# Mutating a minibinder against PuuD

The target was gamma-glutamyl-gamma-aminobutyrate hydrolase PuuD.

Target sequence: MENIMNNPVIGVVMCRNRLKGHATQTLQEKYLNAIIHAGGLPIALPHALAEPSLLEQLLPKLDGIYLPGSPSNVQPHLYGENGDEPDADPGRDLLSMAIINAALERRIPIFAICRGLQELVVATGGSLHRKLCEQPELLEHREDPELPVEQQYAPSHEVQVEEGGLLSALLPECSNFWVNSLHGQGAKVVSPRLRVEARSPDGLVEAVSVINHPFALGVQWHPEWNSSEYALSRILFEGFITACQHHIAEKQRL

Starting binder: MKTVKLLVYNEKTKEEKVITAFVNPNSISDDEKGRLFGFEDGRLARAIPNKEPPSPELKEKFDYVIIIVDDEGEKEKVYLKIISE

The two are predicted to dock like this:
Amino acid sequence: MENIMNNPVIGVVMCRNRLKGHATQTLQEKYLNAIIHAGGLPIALPHALAEPSLLEQLLPKLDGIYLPGSPSNVQPHLYGENGDEPDADPGRDLLSMAIINAALERRIPIFAICRGLQELVVATGGSLHRKLCEQPELLEHREDPELPVEQQYAPSHEVQVEEGGLLSALLPECSNFWVNSLHGQGAKVVSPRLRVEARSPDGLVEAVSVINHPFALGVQWHPEWNSSEYALSRILFEGFITACQHHIAEKQRL
Amino acid sequence: MKTVKLLVYNEKTKEEKVITAFVNPNSISDDEKGRLFGFEDGRLARAIPNKEPPSPELKEKFDYVIIIVDDEGEKEKVYLKIISE
């Protein structure tokens, strides 16, 4: 009988919600299912783990960091802008900013989706467009809320893959592909610490990776949506889990 | 993660050598679509089937090719064969 291999332990940052008047933290099932189908072991991370001594103890126990999408938005002061954000999640912001930078120092793999891409951009010194619809050169990137959910997640526009990066290495024969689009904010200034991995036809950044890191990838679309049904989505999650398994092997060498 | 030995040949530099690489034993392997490898520097690349090599010798000797991009943006091919698992 062959031994069962240990799945990499993936820390998943949660979202603030309210359930029957109680503050709660939640994860949508599609994000969890995508990790499990790809062979990861997802573990939910409460926002309070942003406390530095707790985070320091946590990170050696993780093999990867997963930043899911969310209807909330990053607080503008985190990227040097004024104004209140009505859909803020300050607890998520606190944990995401802390865990991204700590994971990058430790070369822990990161996979970041939608809001998670935006967190990766901000954590590395970039900024966001708060309202893409107010940028006259940009296409509409938001979903139509009047459509059934399945239609909202249908492929919406192409992205062009930049040569020489992480994404092109995972997809060696594909220079473009169609993605869904369900976001009102997006990357504005991208730090020199990041490589742009893909762009939409209007030039908006749709994917980034961290330079000089084995695997830290953010995508603006939703590969978790029916992830097993789309080859692109399977390739992205396979790449992330493979990077996490490499991190396990690196930890065992030290 | 499973360690493998690869015979690799870089068509630009003409260098041939044996390297250590890694595969995820749970990943889907498809002879027509290629196979995902991890390398000791931490990079990942999907190696595609070696269908159109420049010579019969390269076709017989190597099963896969990866495409890398140098610092000047020029593409080069690295041919590879798994020689031990």
């Amino acid at each position: 009988m062959e031994n069962i291999m240990n799945n990499p332990v993936i820390g998943v940052v949660m979202c603030r919600n309210r359930l029957k008047g109680h503050a709660t933290q939640t994860l949508q099932e599609k994000y969890l299912n995508a990790i499990i189908h790809a062979g990861g072991l997802p573990i939910a991370l409460p926002h309070a783990l942003a406390e530095p001594s707790l985070l320091e103890q946590l990170l050696p126990k993780l093999d990867g960091i997963y930043l899911p999408g969310s209807p909330s938005n990053v607080q503008p002061h985190l990227y040097g802008e004024n104004g209140d954000e009505p859909d803020a999640d300050p607890g998520r912001d606190l944990l995401s900013m802390a865990i991204i930078n700590a994971a990058l120092e430790r070369r822990i793999p990161i996979f970041a989706i939608c809001r998670g891409l935006q967190e990766l951009v901000v954590a590395t010194g970039g900024s966001l467009h708060r309202k893409l619809c107010e940028q006259p050169e940009l296409l509409e990137h938001r979903e139509d809320p009047e459509l059934p959910v399945e239609q909202q997640y249908a492929p919406s526009h192409e992205v062009q893959v930049e040569e020489g990066g992480l994404l092109s290495a995972l997809l060696p024969e594909c220079s473009n592909f169609w993605v869904n689009s369900l976001h009102g904010q997006g990357a504005k200034v991208v730090s020199p610490r990041l490589r742009v991995e893909a762009r939409s036809p209007d030039g908006l950044v749709e994917a980034v990776s961290v330079i000089n890191h084995p695997f830290a990838l953010g995508v603006q679309w939703h590969p978790e949506w029916n992830s097993s049904e789309y080859a692109l989505s399977r390739i992205l999650f396979e790449g992330f889990i493979t990077a996490c398994q490499h991190h396990i092997a690196e930890k065992q060498r030290l | 993660m499973k360690t493998v030995k690869l015979l690799v040949y870089n068509e630009k530099t003409k260098e041939e050598k044996v390297i250590t690489a890694f595969v995820n034993p749970n990943s889907i392997s498809d002879d027509e679509k290629g196979r995902l490898f991890g390398f000791e520097d931490g990079r990942l690349a999907r190696a595609i089937p070696n269908k159109e090599p420049p010579s019969p010798e390269l076709k017989e000797k190597f099963d896969y090719v990866i495409i890398i991009v140098d610092d000047e943006g020029e593409k080069e091919k690295v041919y590879l064969k798994i020689i031990s698992e």

All structures and outcomes below were predicted by a model, and none was verified by measurement.

## 1. L44S

The binder's Leu44, on strand 4, lay against target Leu170, Phe215, Gly239 and Thr242. L44S yielded a far looser predicted binder than the starting design and was dropped. The model could no longer place the binder with confidence. A small, polar serine probably left this largely hydrophobic patch unfilled.

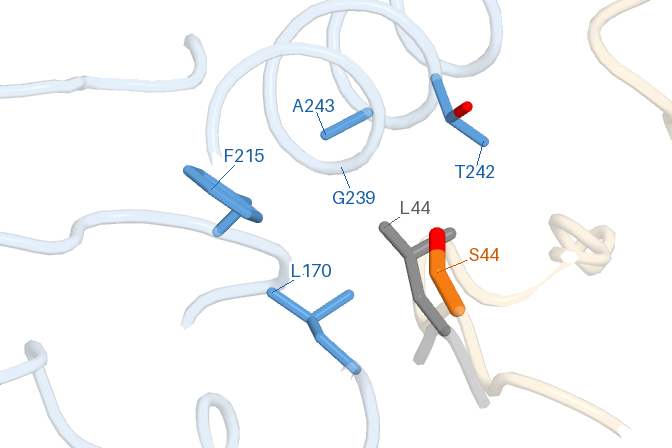
L44S beside target Leu170, Phe215, Gly239, Thr242 and Ala243, with the old side chain gray, the new one orange and target residues blue. Throughout, dashed lines are the polar contacts of just the one model drawn; the text counts only contacts that most of the models share.

## 2. V69F

Binder Val69, on strand 5, touched target Gly164. In silico, the V69F mutant's affinity was on par with the starting design, which remained the current lead. Phenylalanine also reached target Glu163, but this stretch of loop apparently offered little for a larger hydrophobe to bury.

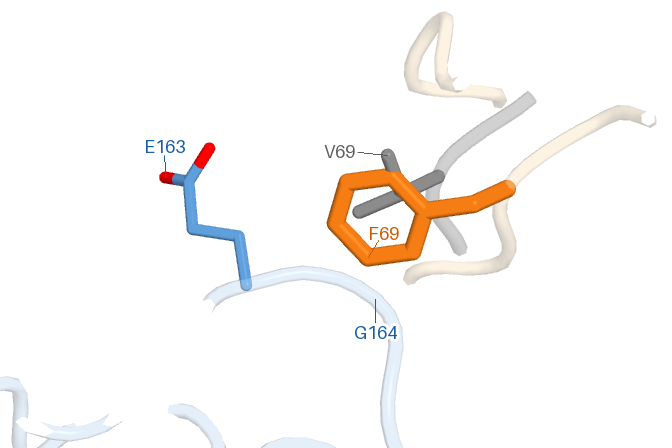
V69F with target Glu163 and Gly164.

## 3. N24F

Asn24, in a binder loop, rested against target Thr242 and hydrogen-bonded to it. With N24F, predicted binding deteriorated sharply, and the mutation was discarded. No reliable binding mode emerged. Phenylalanine cannot make that side-chain hydrogen bond, and its ring may have been too bulky so close to the target helix.

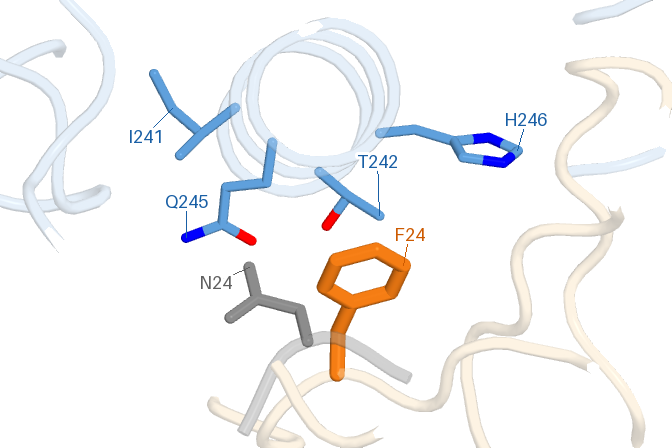
N24F with target Ile241, Thr242, Gln245 and His246.

## 4. K33Y

Lys33, on the binder's helix 1, had no lasting contact with the target. The K33Y mutant seemed, in the model, to bind more strongly, and it became the current lead.

Tyrosine settled against target Leu171, Ala231 and Ile235. Its broad ring suits a nonpolar surface better than a flexible, charged lysine, which likely explained the gain. The improvement came even though binder Asp30 now sat near the like-charged target Glu238.

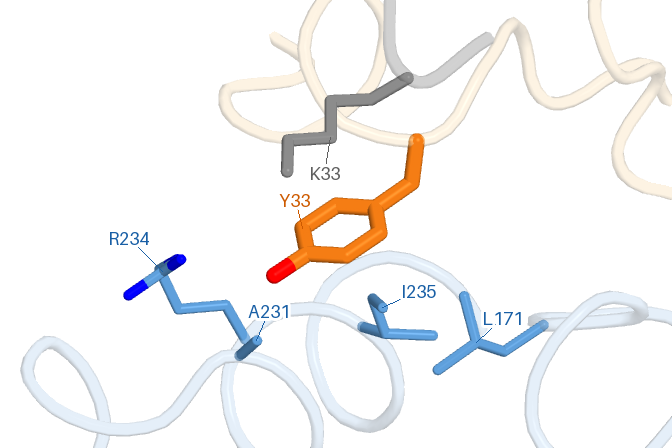
K33Y with target Leu171, Ala231, Arg234 and Ile235.

## 5. F22S

Binder Phe22, on strand 2, leaned on target His246. F22S loosened the predicted grip and was not kept.

Serine hydrogen-bonded to His246, and binder Ile28 and Leu44 picked up contacts. However, binder Met1 left His246, Asn24 stopped nestling against target Thr242, and Ser27 lost its hydrogen bond to target Glu238. The new polar contact was probably a poor trade for an aromatic ring covering the histidine.

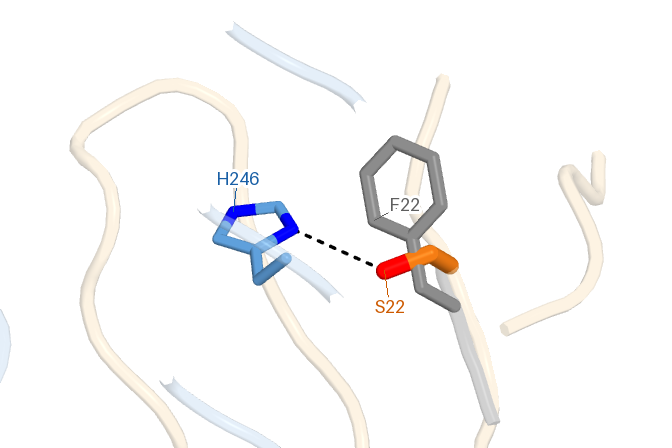
F22S with target His246.

## 6. G42N

Gly42, on the binder's strand 4, only grazed target Pro214 and His246. The predicted effect of G42N was weaker binding, so glycine stayed.

Asparagine made contact with Pro214, and binder Asp30 no longer sat close to target Glu238. Neither change explained the decline. The site may be cramped, or may need a backbone shape that glycine adopts most easily.

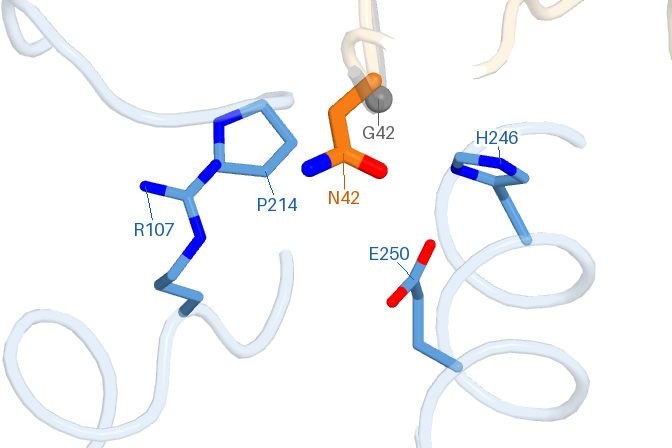
G42N with target Arg107, Pro214, His246 and Glu250.

## 7. D31E

Binder Asp31, on helix 1, made no consistent target contact. D31E yielded a binder predicted to be equivalent to the current lead and was not carried forward.

Glutamate kept the charge and likewise found no partner. Binder Asp30 was no longer near target Glu238, while binder Phe39 lost its backbone hydrogen bond to target His246. These effects may have offset each other.

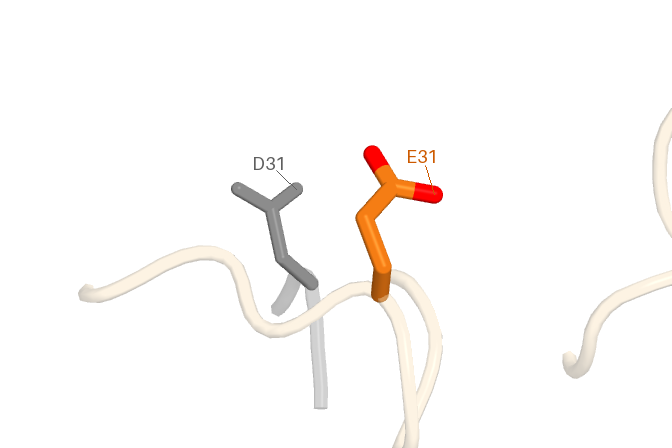
D31E, with no target residue near enough to show.

## 8. G38A

Gly38, on the binder's strand 3, had no stable contact with the target. In silico, the G38A mutant's affinity improved, making K33Y/G38A the current lead.

The added methyl group met target His246, although binder Leu44 lost touch with target Thr242. Alanine plausibly filled a small gap, and it may also have steadied the strand, being less flexible than glycine.

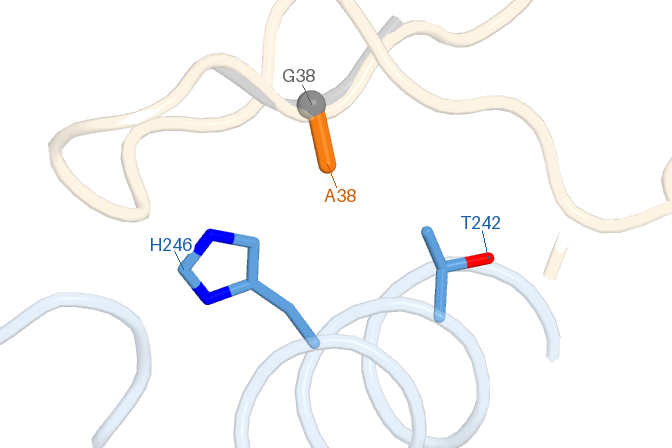
G38A with target Thr242 and His246.

## 9. R46F

Binder Arg46, on strand 4, made a backbone-to-backbone hydrogen bond with target Ala169 and hydrogen-bonded to the backbone of Leu170. It also lay along target Leu170, Pro172 and Ile235 and formed a salt bridge with Glu238. Predicted binding fell steeply with R46F, so arginine was retained.

Phenylalanine preserved the Ala169 bond and the packing against Leu170 and Pro172, but nothing else. Binder Tyr33 also came away from target Leu171, Ala231 and Ile235. The ring apparently could mimic arginine's greasy stem but not its charged, hydrogen-bonding tip, and the disruption spread to the tyrosine.

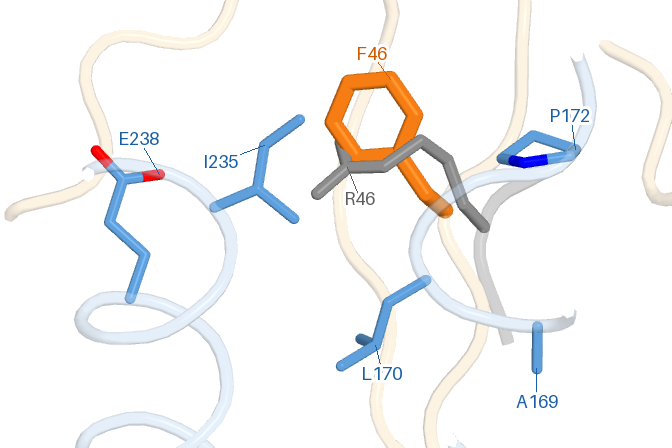
R46F with target Ala169, Leu170, Pro172, Ile235 and Glu238.

## 10. K51E

Lys51, in a binder loop, did not steadily engage the target. The K51E mutant was predicted to bind about as strongly as the current lead, which was left unchanged.

Glutamate stayed out of contact too, probably explaining why the charge reversal mattered little. Elsewhere, binder Ser29 gained a backbone hydrogen bond to target Glu238, binder Leu36 and the Arg46 salt bridge let go of that glutamate, and binder Ile28 left target Arg234.

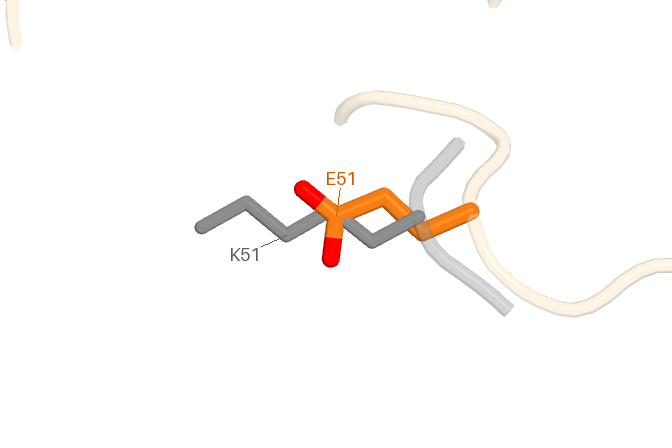
K51E, with no target residue within drawing range.

## 11. A38L

The binder's Ala38 sat against target His246. A38L weakened the modelled hold on the target, and alanine remained.

Leucine still touched His246, but binder Phe22 lost its contact with that histidine, as did the backbone of Phe39. Binder Tyr33 also slipped off target Leu171. Taken with G38A, this suggested room for a methyl group, with a larger branched side chain displacing its neighbours.

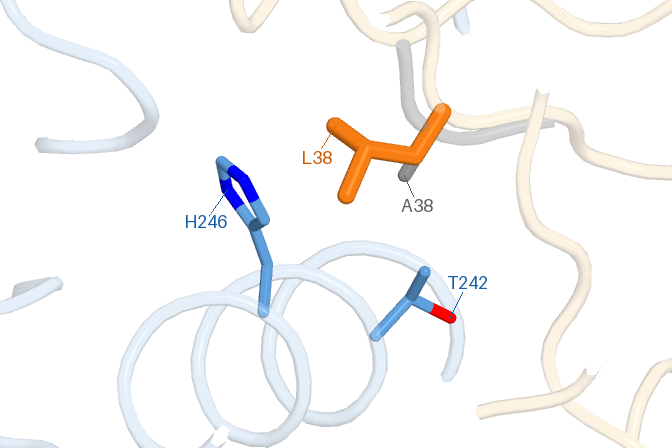
A38L with target Thr242 and His246.

## 12. S27N

In the current lead, binder loop residue Ser27 rested against target Glu238. The computed effect of S27N was stronger binding, and it joined K33Y/G38A in the current lead.

Asparagine kept that contact and hydrogen-bonded to target Thr242, which binder Asn24 released. Binder Ser29 gained a hydrogen bond to target Arg234 and a backbone one to Glu238, while binder Leu36 left Glu238. The longer amide probably allowed a better polar network along this target helix.

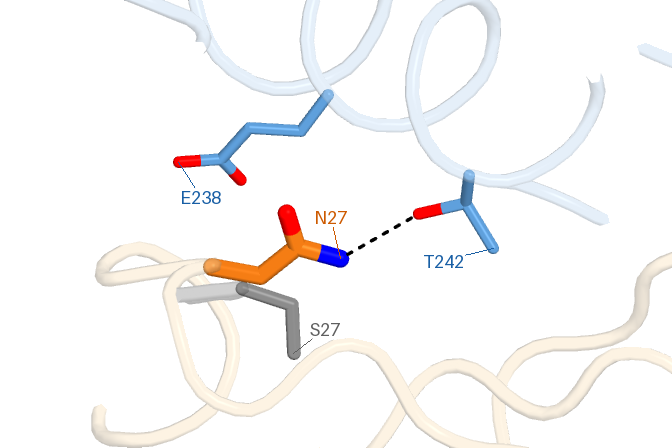
S27N with target Glu238 and Thr242.

## 13. D31E with Asn27 present

Binder Asp31 still had no steady partner on the target. D31E, applied to the updated lead, yielded a looser predicted binder and was set aside.

Glutamate again made no lasting contact. Binder Asn24 returned to target Thr242, while binder Ser29 lost its hydrogen bond to target Arg234. That bond had arrived with S27N, which could explain why the same mutation was neutral earlier and costly here.

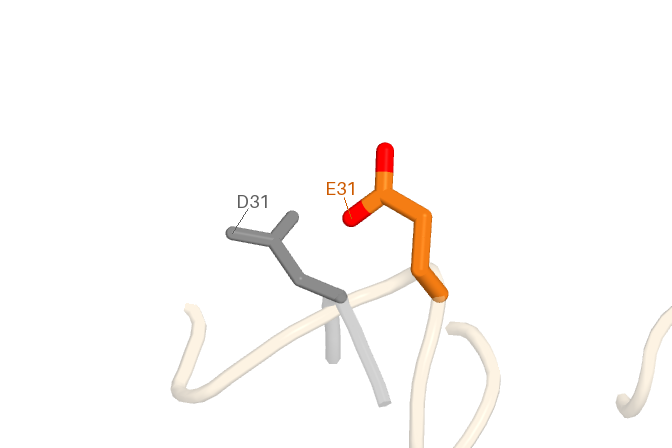
D31E in the Asn27 background, with no target residue close enough to appear.

## 14. N26W

Asn26, in a binder loop, touched target Met5. In silico, the N26W mutant's affinity dropped far below that of the current lead, so it was not adopted.

Tryptophan lay against target Ile4 and Gly39 instead. Binder Asn27 lost its hydrogen bond to target Thr242, and binder Ser29 lost its bond to Arg234 and its backbone bond to Glu238. Binder Asn24 and Leu36 regained their earlier contacts. Accommodating the large indole probably pulled the loop out of its favorable arrangement.

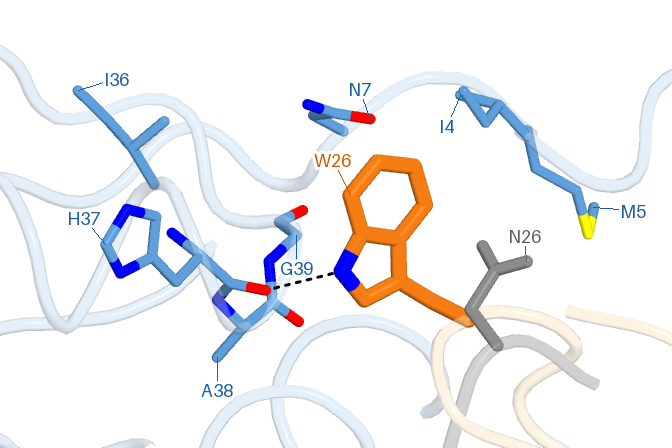
N26W with target residues including Ile4, Met5, Asn7 and Gly39.

## 15. I68T

Binder Ile68, on strand 5, had no persistent target contact. Predicted binding held steady with I68T, and the current lead stood. Threonine also stayed clear of the target, and its similar beta-branched shape probably suited the strand.

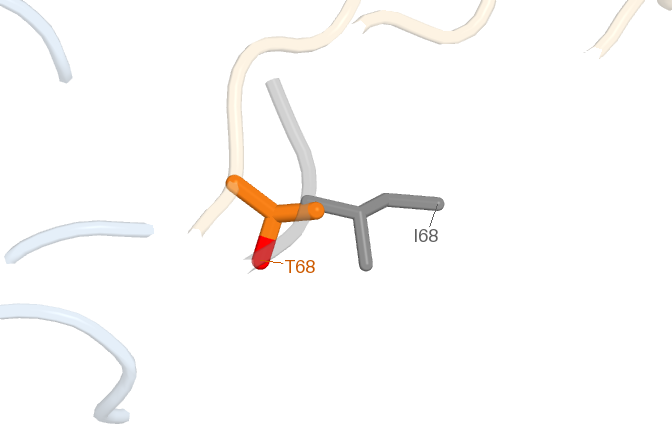
I68T, with no target residue nearby to draw.

## The best design and what PuuD wants

The best design was S27N/K33Y/G38A. It was predicted to bind far better than the starting design, with a confidently modelled interface.

Final binder: MKTVKLLVYNEKTKEEKVITAFVNPNNISDDEYGRLFAFEDGRLARAIPNKEPPSPELKEKFDYVIIIVDDEGEKEKVYLKIISE

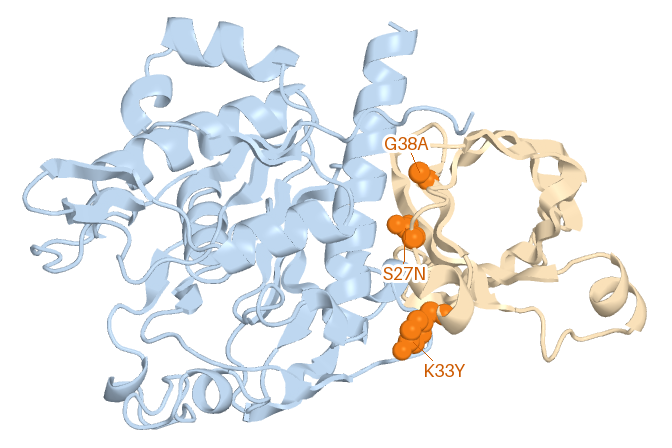
The whole final complex, with the target pale blue, the binder pale orange and side chains that differ from the start as orange spheres.

The predictions favored hydrophobic anchors at binder Leu44, against target Leu170, Phe215 and Gly239, and at binder Tyr33, against target Leu171, Ala231 and Ile235. Binder position 46 did best with arginine, which combines packing with a hydrogen bond to the target backbone. Target His246 was best served by an aromatic ring at binder position 22 and a small alanine at 38.

Along target Arg234, Glu238, Thr242 and Gln245, the model favored compact hydrogen-bonding residues: binder Asn24, Asn27 and Ser29. Mutations at binder positions 51, 68 and 69 made little predicted difference.

The predictions argued against large aromatics at binder positions 24, 26 and 46, serine at 22 or 44, leucine at 38 and asparagine at 42. Once Asn27 was in place, they also favored keeping Asp31, even though it had no steady contact with the target.